# Nanobody variants against a bacterial pyrimidine/purine nucleoside phosphorylase

An asparagine on one strand of bacterial pyrimidine/purine nucleoside phosphorylase is the landmark of this site: the starting nanobody meets it with a CDR1 side chain and also pairs with its backbone through CDR3. The structures here are predictions, and every statement about binding is computed from them, with nothing measured.

Target sequence: MSQFDNVSVIKEANVYFDGKCVSHTVIQADGTRKSVGVILPAKLVFNTGAPEIMELLAGQCRVTLAGETESKTYGGGQSFDVPGNSSFEIEVTETLHYVCHFG

Starting nanobody: EVQLVESGGGLVQAGGSLRLFCAASGFTISGYFMAWLRQAPGKRREWVASINIGGDTLYADSVRDRFTISRDNAKNTVSLQMNSLKPEDTAIYFCAAYQPGTIQDVDDVGTAAHWGQGTQVTVSS

This is the structural model for those sequences.
Amino acid sequence: MSQFDNVSVIKEANVYFDGKCVSHTVIQADGTRKSVGVILPAKLVFNTGAPEIMELLAGQCRVTLAGETESKTYGGGQSFDVPGNSSFEIEVTETLHYVCHFG
Amino acid sequence: EVQLVESGGGLVQAGGSLRLFCAASGFTISGYFMAWLRQAPGKRREWVASINIGGDTLYADSVRDRFTISRDNAKNTVSLQMNSLKPEDTAIYFCAAYQPGTIQDVDDVGTAAHWGQGTQVTVSS
């Protein structure tokens, strides 16, 4: 079981698409921000600003990165990287529990 | 005034091709993720294709290998080449601009910074 220690949590959740994606922003002691959340079964497109690492804690999804024609399947214990100013499509087939690392 | 104006829609027979254009005014598209969306009769607006700031593309499964999105930052335009059209491609097609750090639902596209009024594409069997 992994956890963040000694962090600030922004109390108001980020709620997208009638609750299909819900997250909280976590601020670490050095000011680093992360998103911790869930995505219910859905197809979403994320448009990145900063580079991201999507760390998956549980669930299952299929991911297609922009510029690529093949998708890859990921589940708990896996992660994938996304360049900044890019995008990916994610099809969640089993509720995804994730941490998004920015920068 | 900020506008996205779509054009190039019309009636085409199944198997045919059509090219849509989207012209932006009042802002420059160079800093935006550009997308084409569509709304068929009685359905929610859905995502079709996106092109990021660097020009890399992403397509919905239903249009992959048939549609091509492109952007021309110098002309401030985005286009959608649609080949091998099917009756199920019949819809109003919309151009949209998304800022970095946004999320869009492929079945509900309510987070665009800008979007247009749409152009009708009708594919007859």

Numbering runs sequentially along each chain, without an antibody scheme, which makes that asparagine the target's Asn47. The binder's CDR3 follows the target strand from Lys43 to Asn47, while CDR2 meets the loops around target Gly67 and Asn85. Each variant mutates the running best, initially the starting nanobody.

1. What does p.Phe33His do in CDR1? The modelled interaction gets stronger. Phenylalanine rests against target Asn47, Asn85, Ser86 and Ser87. Histidine gives up Ser87 but adds a hydrogen bond to the backbone of target Thr48, so a polar ring seems to suit this polar patch. Nearby, binder Asn52 now touches target Asn85 and binder Gly54 pairs with its backbone, although binder Asp61 loses a salt bridge to target Arg62. His33 is carried forward.

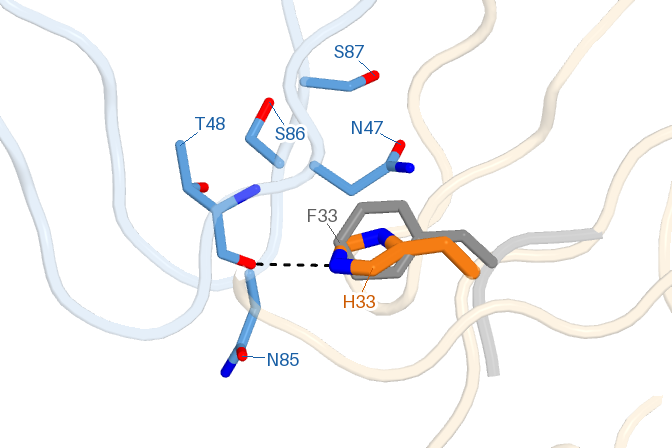
The p.Phe33His mutation, with the old side chain in gray, the new one in orange, and target Asn47, Thr48, Asn85, Ser86 and Ser87 in blue. Dashes in these pictures mark polar contacts in a single prediction; the discussion ignores those that don't recur across predictions.

2. How does p.Ile53Leu fare in CDR2? It is inferior by the score, and isoleucine stays. Both isomers lie against target Asn85, but with leucine that residue loses its contact with binder Asn52 and its backbone hydrogen bond with binder Gly54. Moving the side-chain branch may shift the loop.

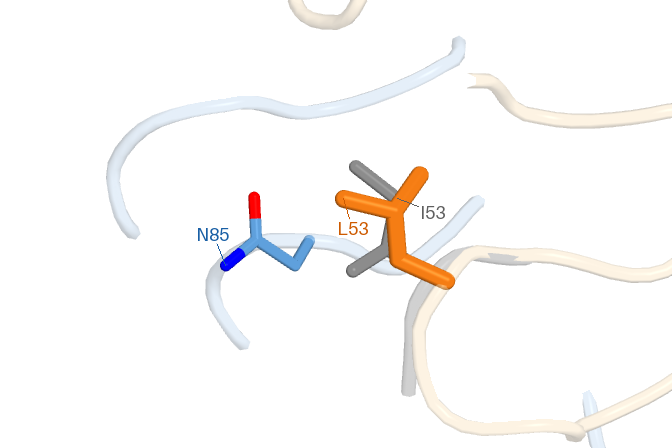
The p.Ile53Leu mutation beside target Asn85.

3. What follows from p.Leu58Ser, further along CDR2? The modelled interaction gets much weaker, and the running best stands. Leucine nestles among target Thr64, Ala66, Ser87 and Phe88, whereas the serine variant cannot be placed reliably on the target. A small polar group probably cannot replace that nonpolar packing.

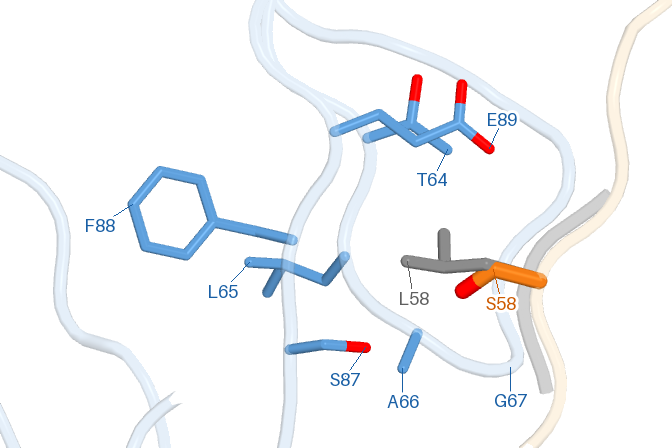
The p.Leu58Ser mutation with target Thr64 to Gly67 and Ser87 to Glu89.

4. How does p.Ile53Val compare in CDR2? By the score it is inferior, so it is dropped. Valine, a carbon shorter, still touches target Asn85. In CDR3, binder Thr111 gains contact with target Phe17, while binder Gln104 loses a hydrogen bond to target Asn47. The contacts at position 53 itself do not explain the decline.

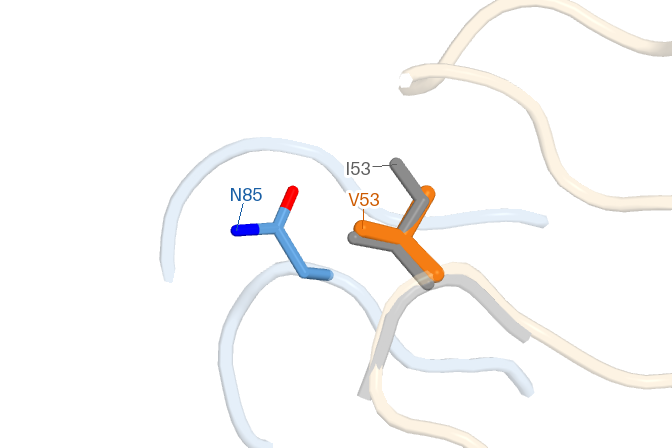
The p.Ile53Val mutation next to target Asn85.

5. What is the effect of p.Leu58Val in CDR2? The variant is far inferior by the score, and leucine remains. Valine reaches only target Thr64, leaving Ala66, Ser87 and Phe88. Binder Asn52 and Gly54 also let go of target Asn85, though binder Val106 picks up target Leu44. Being hydrophobic is apparently not enough here without leucine's reach and shape.

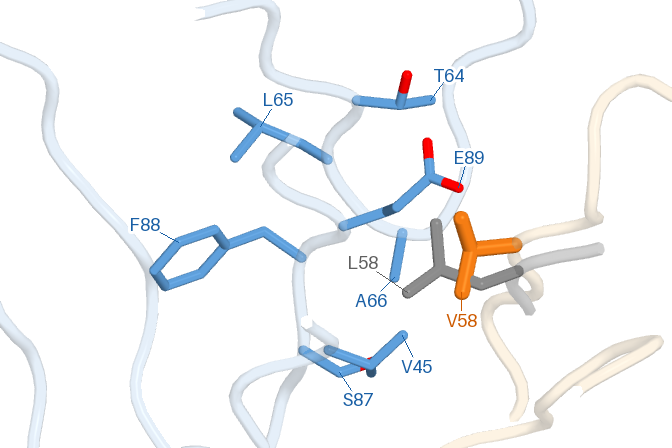
The p.Leu58Val mutation among target residues including Thr64, Ala66, Ser87 and Phe88.

6. What happens with p.Leu58Lys at the same position? The modelled interaction becomes much weaker, leaving the running best as it is. Leucine's fit against target Thr64, Ala66, Ser87 and Phe88 gives way to a complex too uncertain to interpret. Lysine has length, but its charged tip may be costly to bury, even near target Glu89.

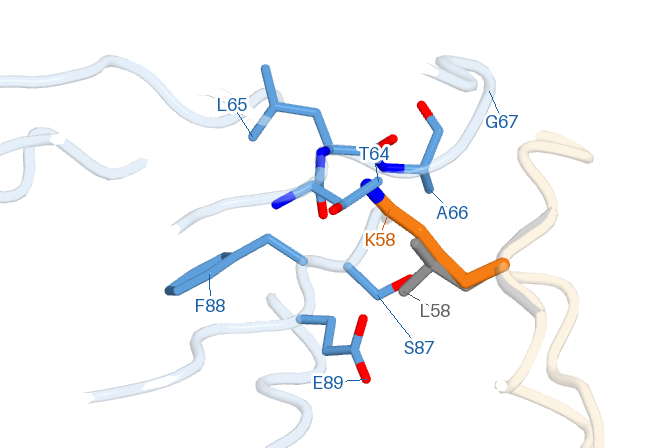
The p.Leu58Lys variant laid onto the earlier design's pose, with target Thr64 to Gly67 and Ser87 to Glu89.

7. How does p.Leu58Asp + p.Tyr98Phe perform, spanning CDR2 and CDR3? The pair is far inferior by the score, and neither mutation is kept. Beforehand, binder Leu58 fills its patch around target Ala66 and Phe88, while binder Tyr98 only grazes target Asn47. Afterwards no dependable binding arrangement emerges. Losing leucine is a plausible cause, given the other variants at 58, but removal of the tyrosine hydroxyl is not tested alone.

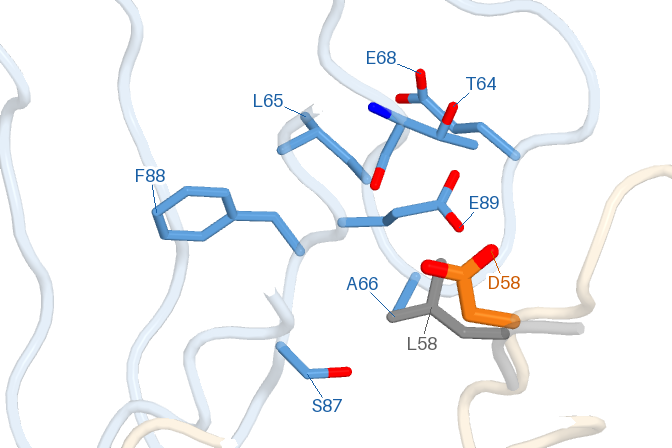
The p.Leu58Asp mutation with target residues including Thr64, Ala66, Glu68, Phe88 and Glu89.

8. What comes of p.Gly54Asn + p.Thr102Phe, in CDR2 and CDR3 respectively? The modelled interaction gets much weaker, so both are set aside. Binder Gly54 pairs with the backbone of target Asn85, and binder Thr102 holds target Asn47 through backbone pairing and further hydrogen bonding. Each replacement merely brushes its partner. Asparagine may resist a turn that glycine allows, and phenylalanine is bulky and lacks a hydroxyl, but their effects cannot be separated.

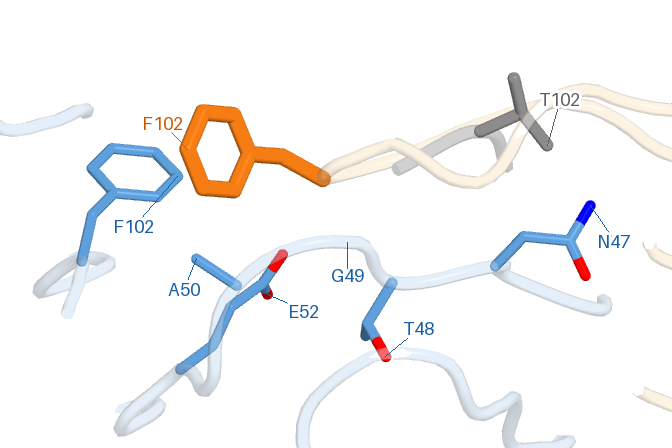
The p.Thr102Phe mutation, with the old binder laid onto the new pose, near target residues including Asn47, Thr48, Gly49 and Ala50.

9. Where does p.Asn52Gln in CDR2 rank? It is inferior by the score and is not retained. Asparagine touches target Asn85 and Ser86 and hydrogen-bonds to Ser86. Glutamine slides along to Ser86 and Ser87, bonding to the latter, while binder Thr111 gains contact with target Phe17. The extra methylene seems to carry the amide past its preferred position.

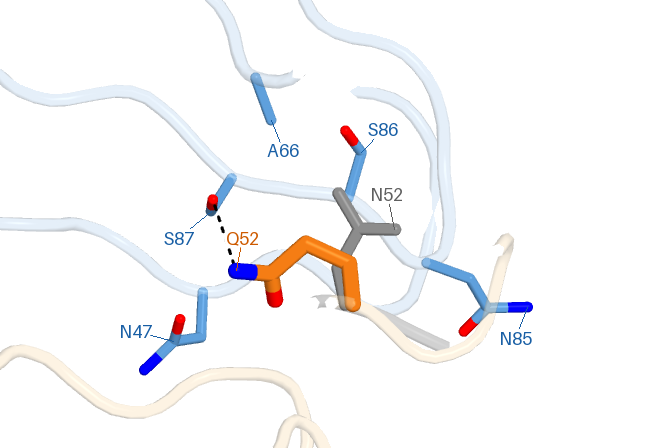
The p.Asn52Gln mutation with target Asn47, Ala66, Asn85, Ser86 and Ser87.

10. What does p.Asp56Gly do in CDR2? The modelled interaction gets stronger, and this variant becomes the running best. Aspartate leans on target Ala66 and Gly67, whereas glycine hardly reaches them, and binder Asn52 loses its contact with target Asn85. The contacts therefore do not explain the gain. Glycine may ease the turn or spare a carboxylate the cost of shedding water beside uncharged residues.

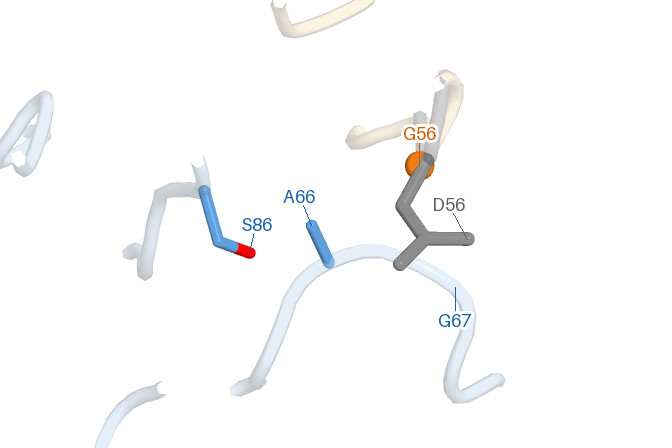
The p.Asp56Gly mutation beside target Ala66, Gly67 and Ser86.

11. How does p.Pro100Ala + p.Gln104Ile fare in CDR3? It is superior by the score, and both mutations are carried forward. Alanine, like proline, only skims target Asn47, Thr48 and Gly49. Isoleucine keeps the backbone hydrogen bond to target Val45 but loses glutamine's packing there and its hydrogen bond to Asn47. Framework Trp47 of the binder also parts from target Glu89. These losses do not account for the improvement. Removing proline's constraint or adding a strand-favoring residue could help, but neither is isolated.

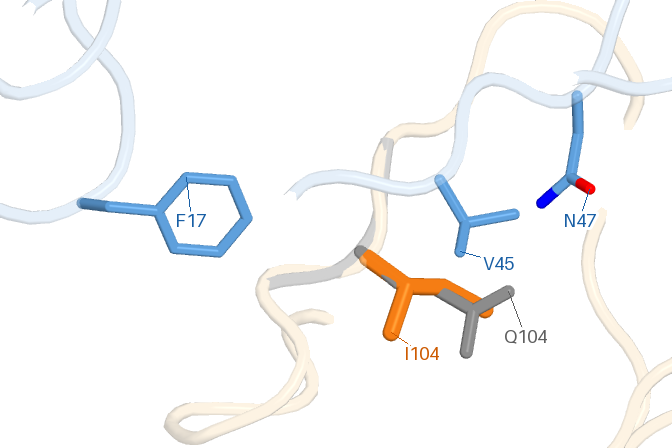
The p.Gln104Ile mutation with target Phe17, Val45 and Asn47.

12. What results from p.Ile104Thr + p.Asp105Glu in CDR3? The modelled interaction gets much weaker, and the running best is unchanged. Binder position 104 switches its backbone pairing from target Val45 to Asn47, with further hydrogen bonding there. At 105, aspartate's salt bridge to target Lys20 and contact with Leu44 disappear. Glutamate stays against target Phe17, bonds to its backbone and reaches Tyr16, while binder Trp47 regains target Glu89. Together the mutations appear to pull CDR3 out of register with the target strand.

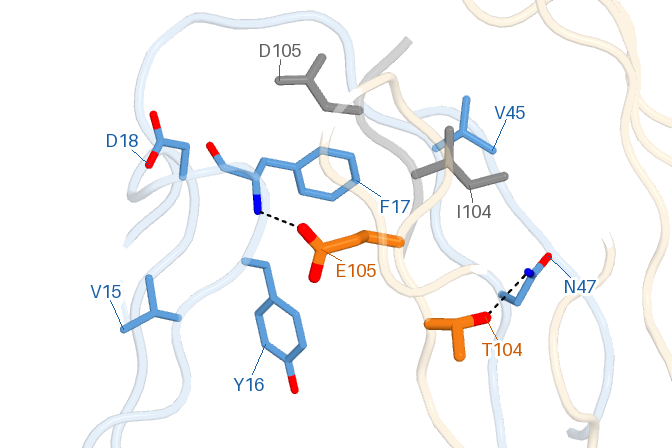
The p.Ile104Thr + p.Asp105Glu mutations, with the old binder laid onto the new pose, near target Val15 to Asp18, Val45 and Asn47.

13. How does p.Asn52Leu compare in CDR2? By the score it is far inferior, so asparagine stays. In the running best, binder Asn52 hydrogen-bonds to target Ser86 and Ser87. With leucine, the nanobody's placement becomes uncertain. Leucine is similar in size but has no polar group, which suggests that these serines need a hydrogen-bonding partner.

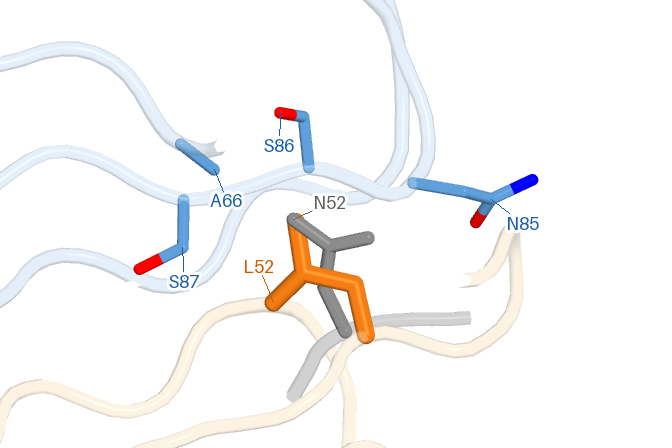
The p.Asn52Leu mutation with target Ala66, Asn85, Ser86 and Ser87.

14. What is the effect of p.Gly101Ala in CDR3? The modelled interaction becomes much weaker, and glycine is kept. The backbone hydrogen bond to target Asn47 survives, but binder His33 loses touch with target Ser86, and binder Asp108 comes near the similarly charged target Asp18. The added methyl group may distort a loop that depends on glycine's small size or backbone freedom.

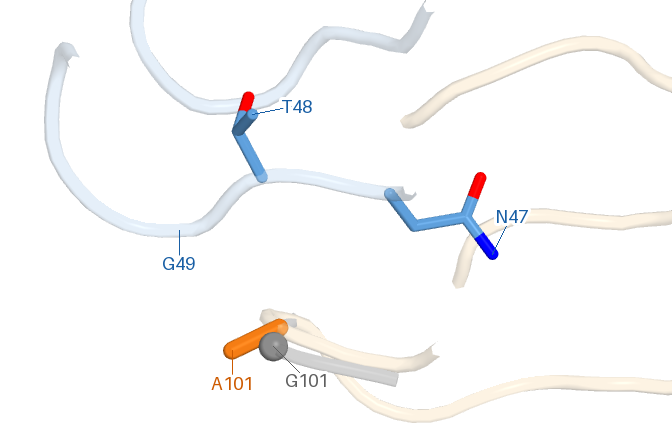
The p.Gly101Ala mutation beside target Asn47, Thr48 and Gly49.

15. What happens with p.His33Tyr in CDR1? The modelled interaction gets weaker, and histidine remains. Tyrosine preserves the contacts with target Asn47 and Asn85 and the bond to the Thr48 backbone, but misses Ser86. Binder Leu58 loses target Glu89, while binder Ile104 and Val106 gain target Val45 and Leu44, respectively. Since phenylalanine also trails histidine, a compact ring may matter alongside the hydrogen bond.

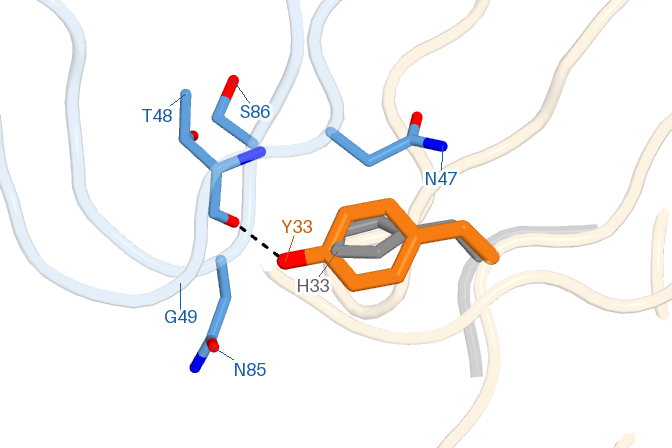
The p.His33Tyr mutation with target Asn47, Thr48, Gly49, Asn85 and Ser86.

16. Where does p.Ile103Tyr in CDR3 rank? It is far inferior by the score and is dropped. Isoleucine sits in a hydrophobic cluster of target Tyr16, Phe17, Leu44 and Phe46. Tyrosine retains only Phe17 and Phe46, so its long, flat ring probably fits less well than a branched aliphatic chain.

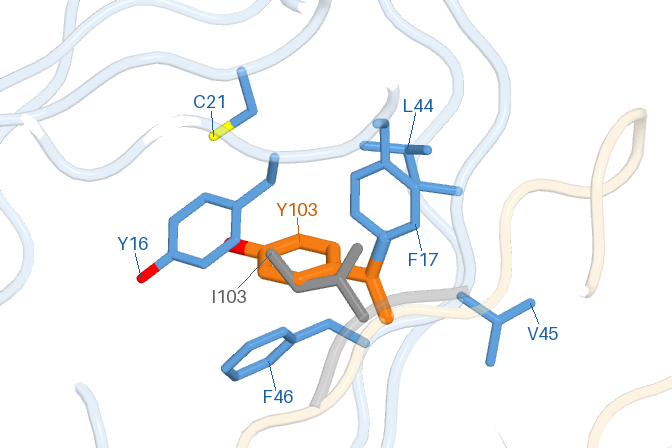
The p.Ile103Tyr mutation among target residues including Tyr16, Phe17, Leu44 and Phe46.

17. What does p.Thr102Ser do in CDR3? The modelled interaction is essentially unchanged, and the running best keeps threonine. Serine reproduces the backbone pairing and additional hydrogen bonding with target Asn47, and binder Ile104 gains packing against target Val45. Threonine's methyl group seems dispensable when the hydroxyl remains.

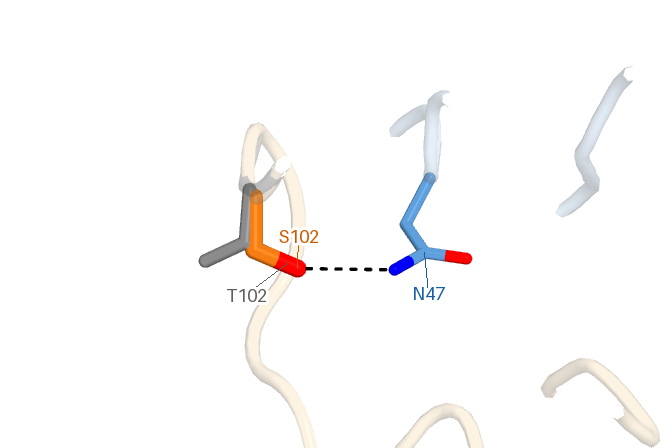
The p.Thr102Ser mutation beside target Asn47.

The best design overall is variant 11, carrying p.Phe33His + p.Asp56Gly + p.Pro100Ala + p.Gln104Ile. It is far superior to the start by the score, and its interface is predicted with confidence.

Final nanobody: EVQLVESGGGLVQAGGSLRLFCAASGFTISGYHMAWLRQAPGKRREWVASINIGGGTLYADSVRDRFTISRDNAKNTVSLQMNSLKPEDTAIYFCAAYQAGTIIDVDDVGTAAHWGQGTQVTVSS

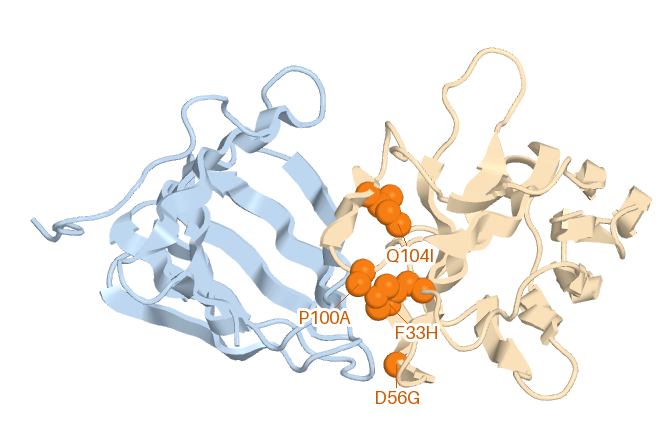
The whole final complex, with the target in pale blue, the binder in pale orange and the side chains that differ from the start as orange spheres.

For this target, the predictions favor a CDR3 whose backbone pairs in register with target Lys43, Val45 and Asn47. In the binder, that goes with glycine at 101, a small hydroxyl-bearing residue at 102, isoleucine at 103 for the hydrophobic cluster, and aspartate at 105 facing target Lys20. Binder Ala100 and Ile104 are favored as a pair.

In the other binder loops, the predictions prefer histidine at 33 and asparagine at 52 against the polar surface around target Ser86. They also favor isoleucine at 53, glycine at 56, and especially leucine at 58 on the patch around target Ala66 and Phe88. Binder Gly54 supplies a backbone bond, though it is never varied alone. The changes they disfavor most are shorter or charged residues at 58, a nonpolar replacement at 52, added bulk at 101 or 103, and combinations that disturb the backbone pairing of CDR3.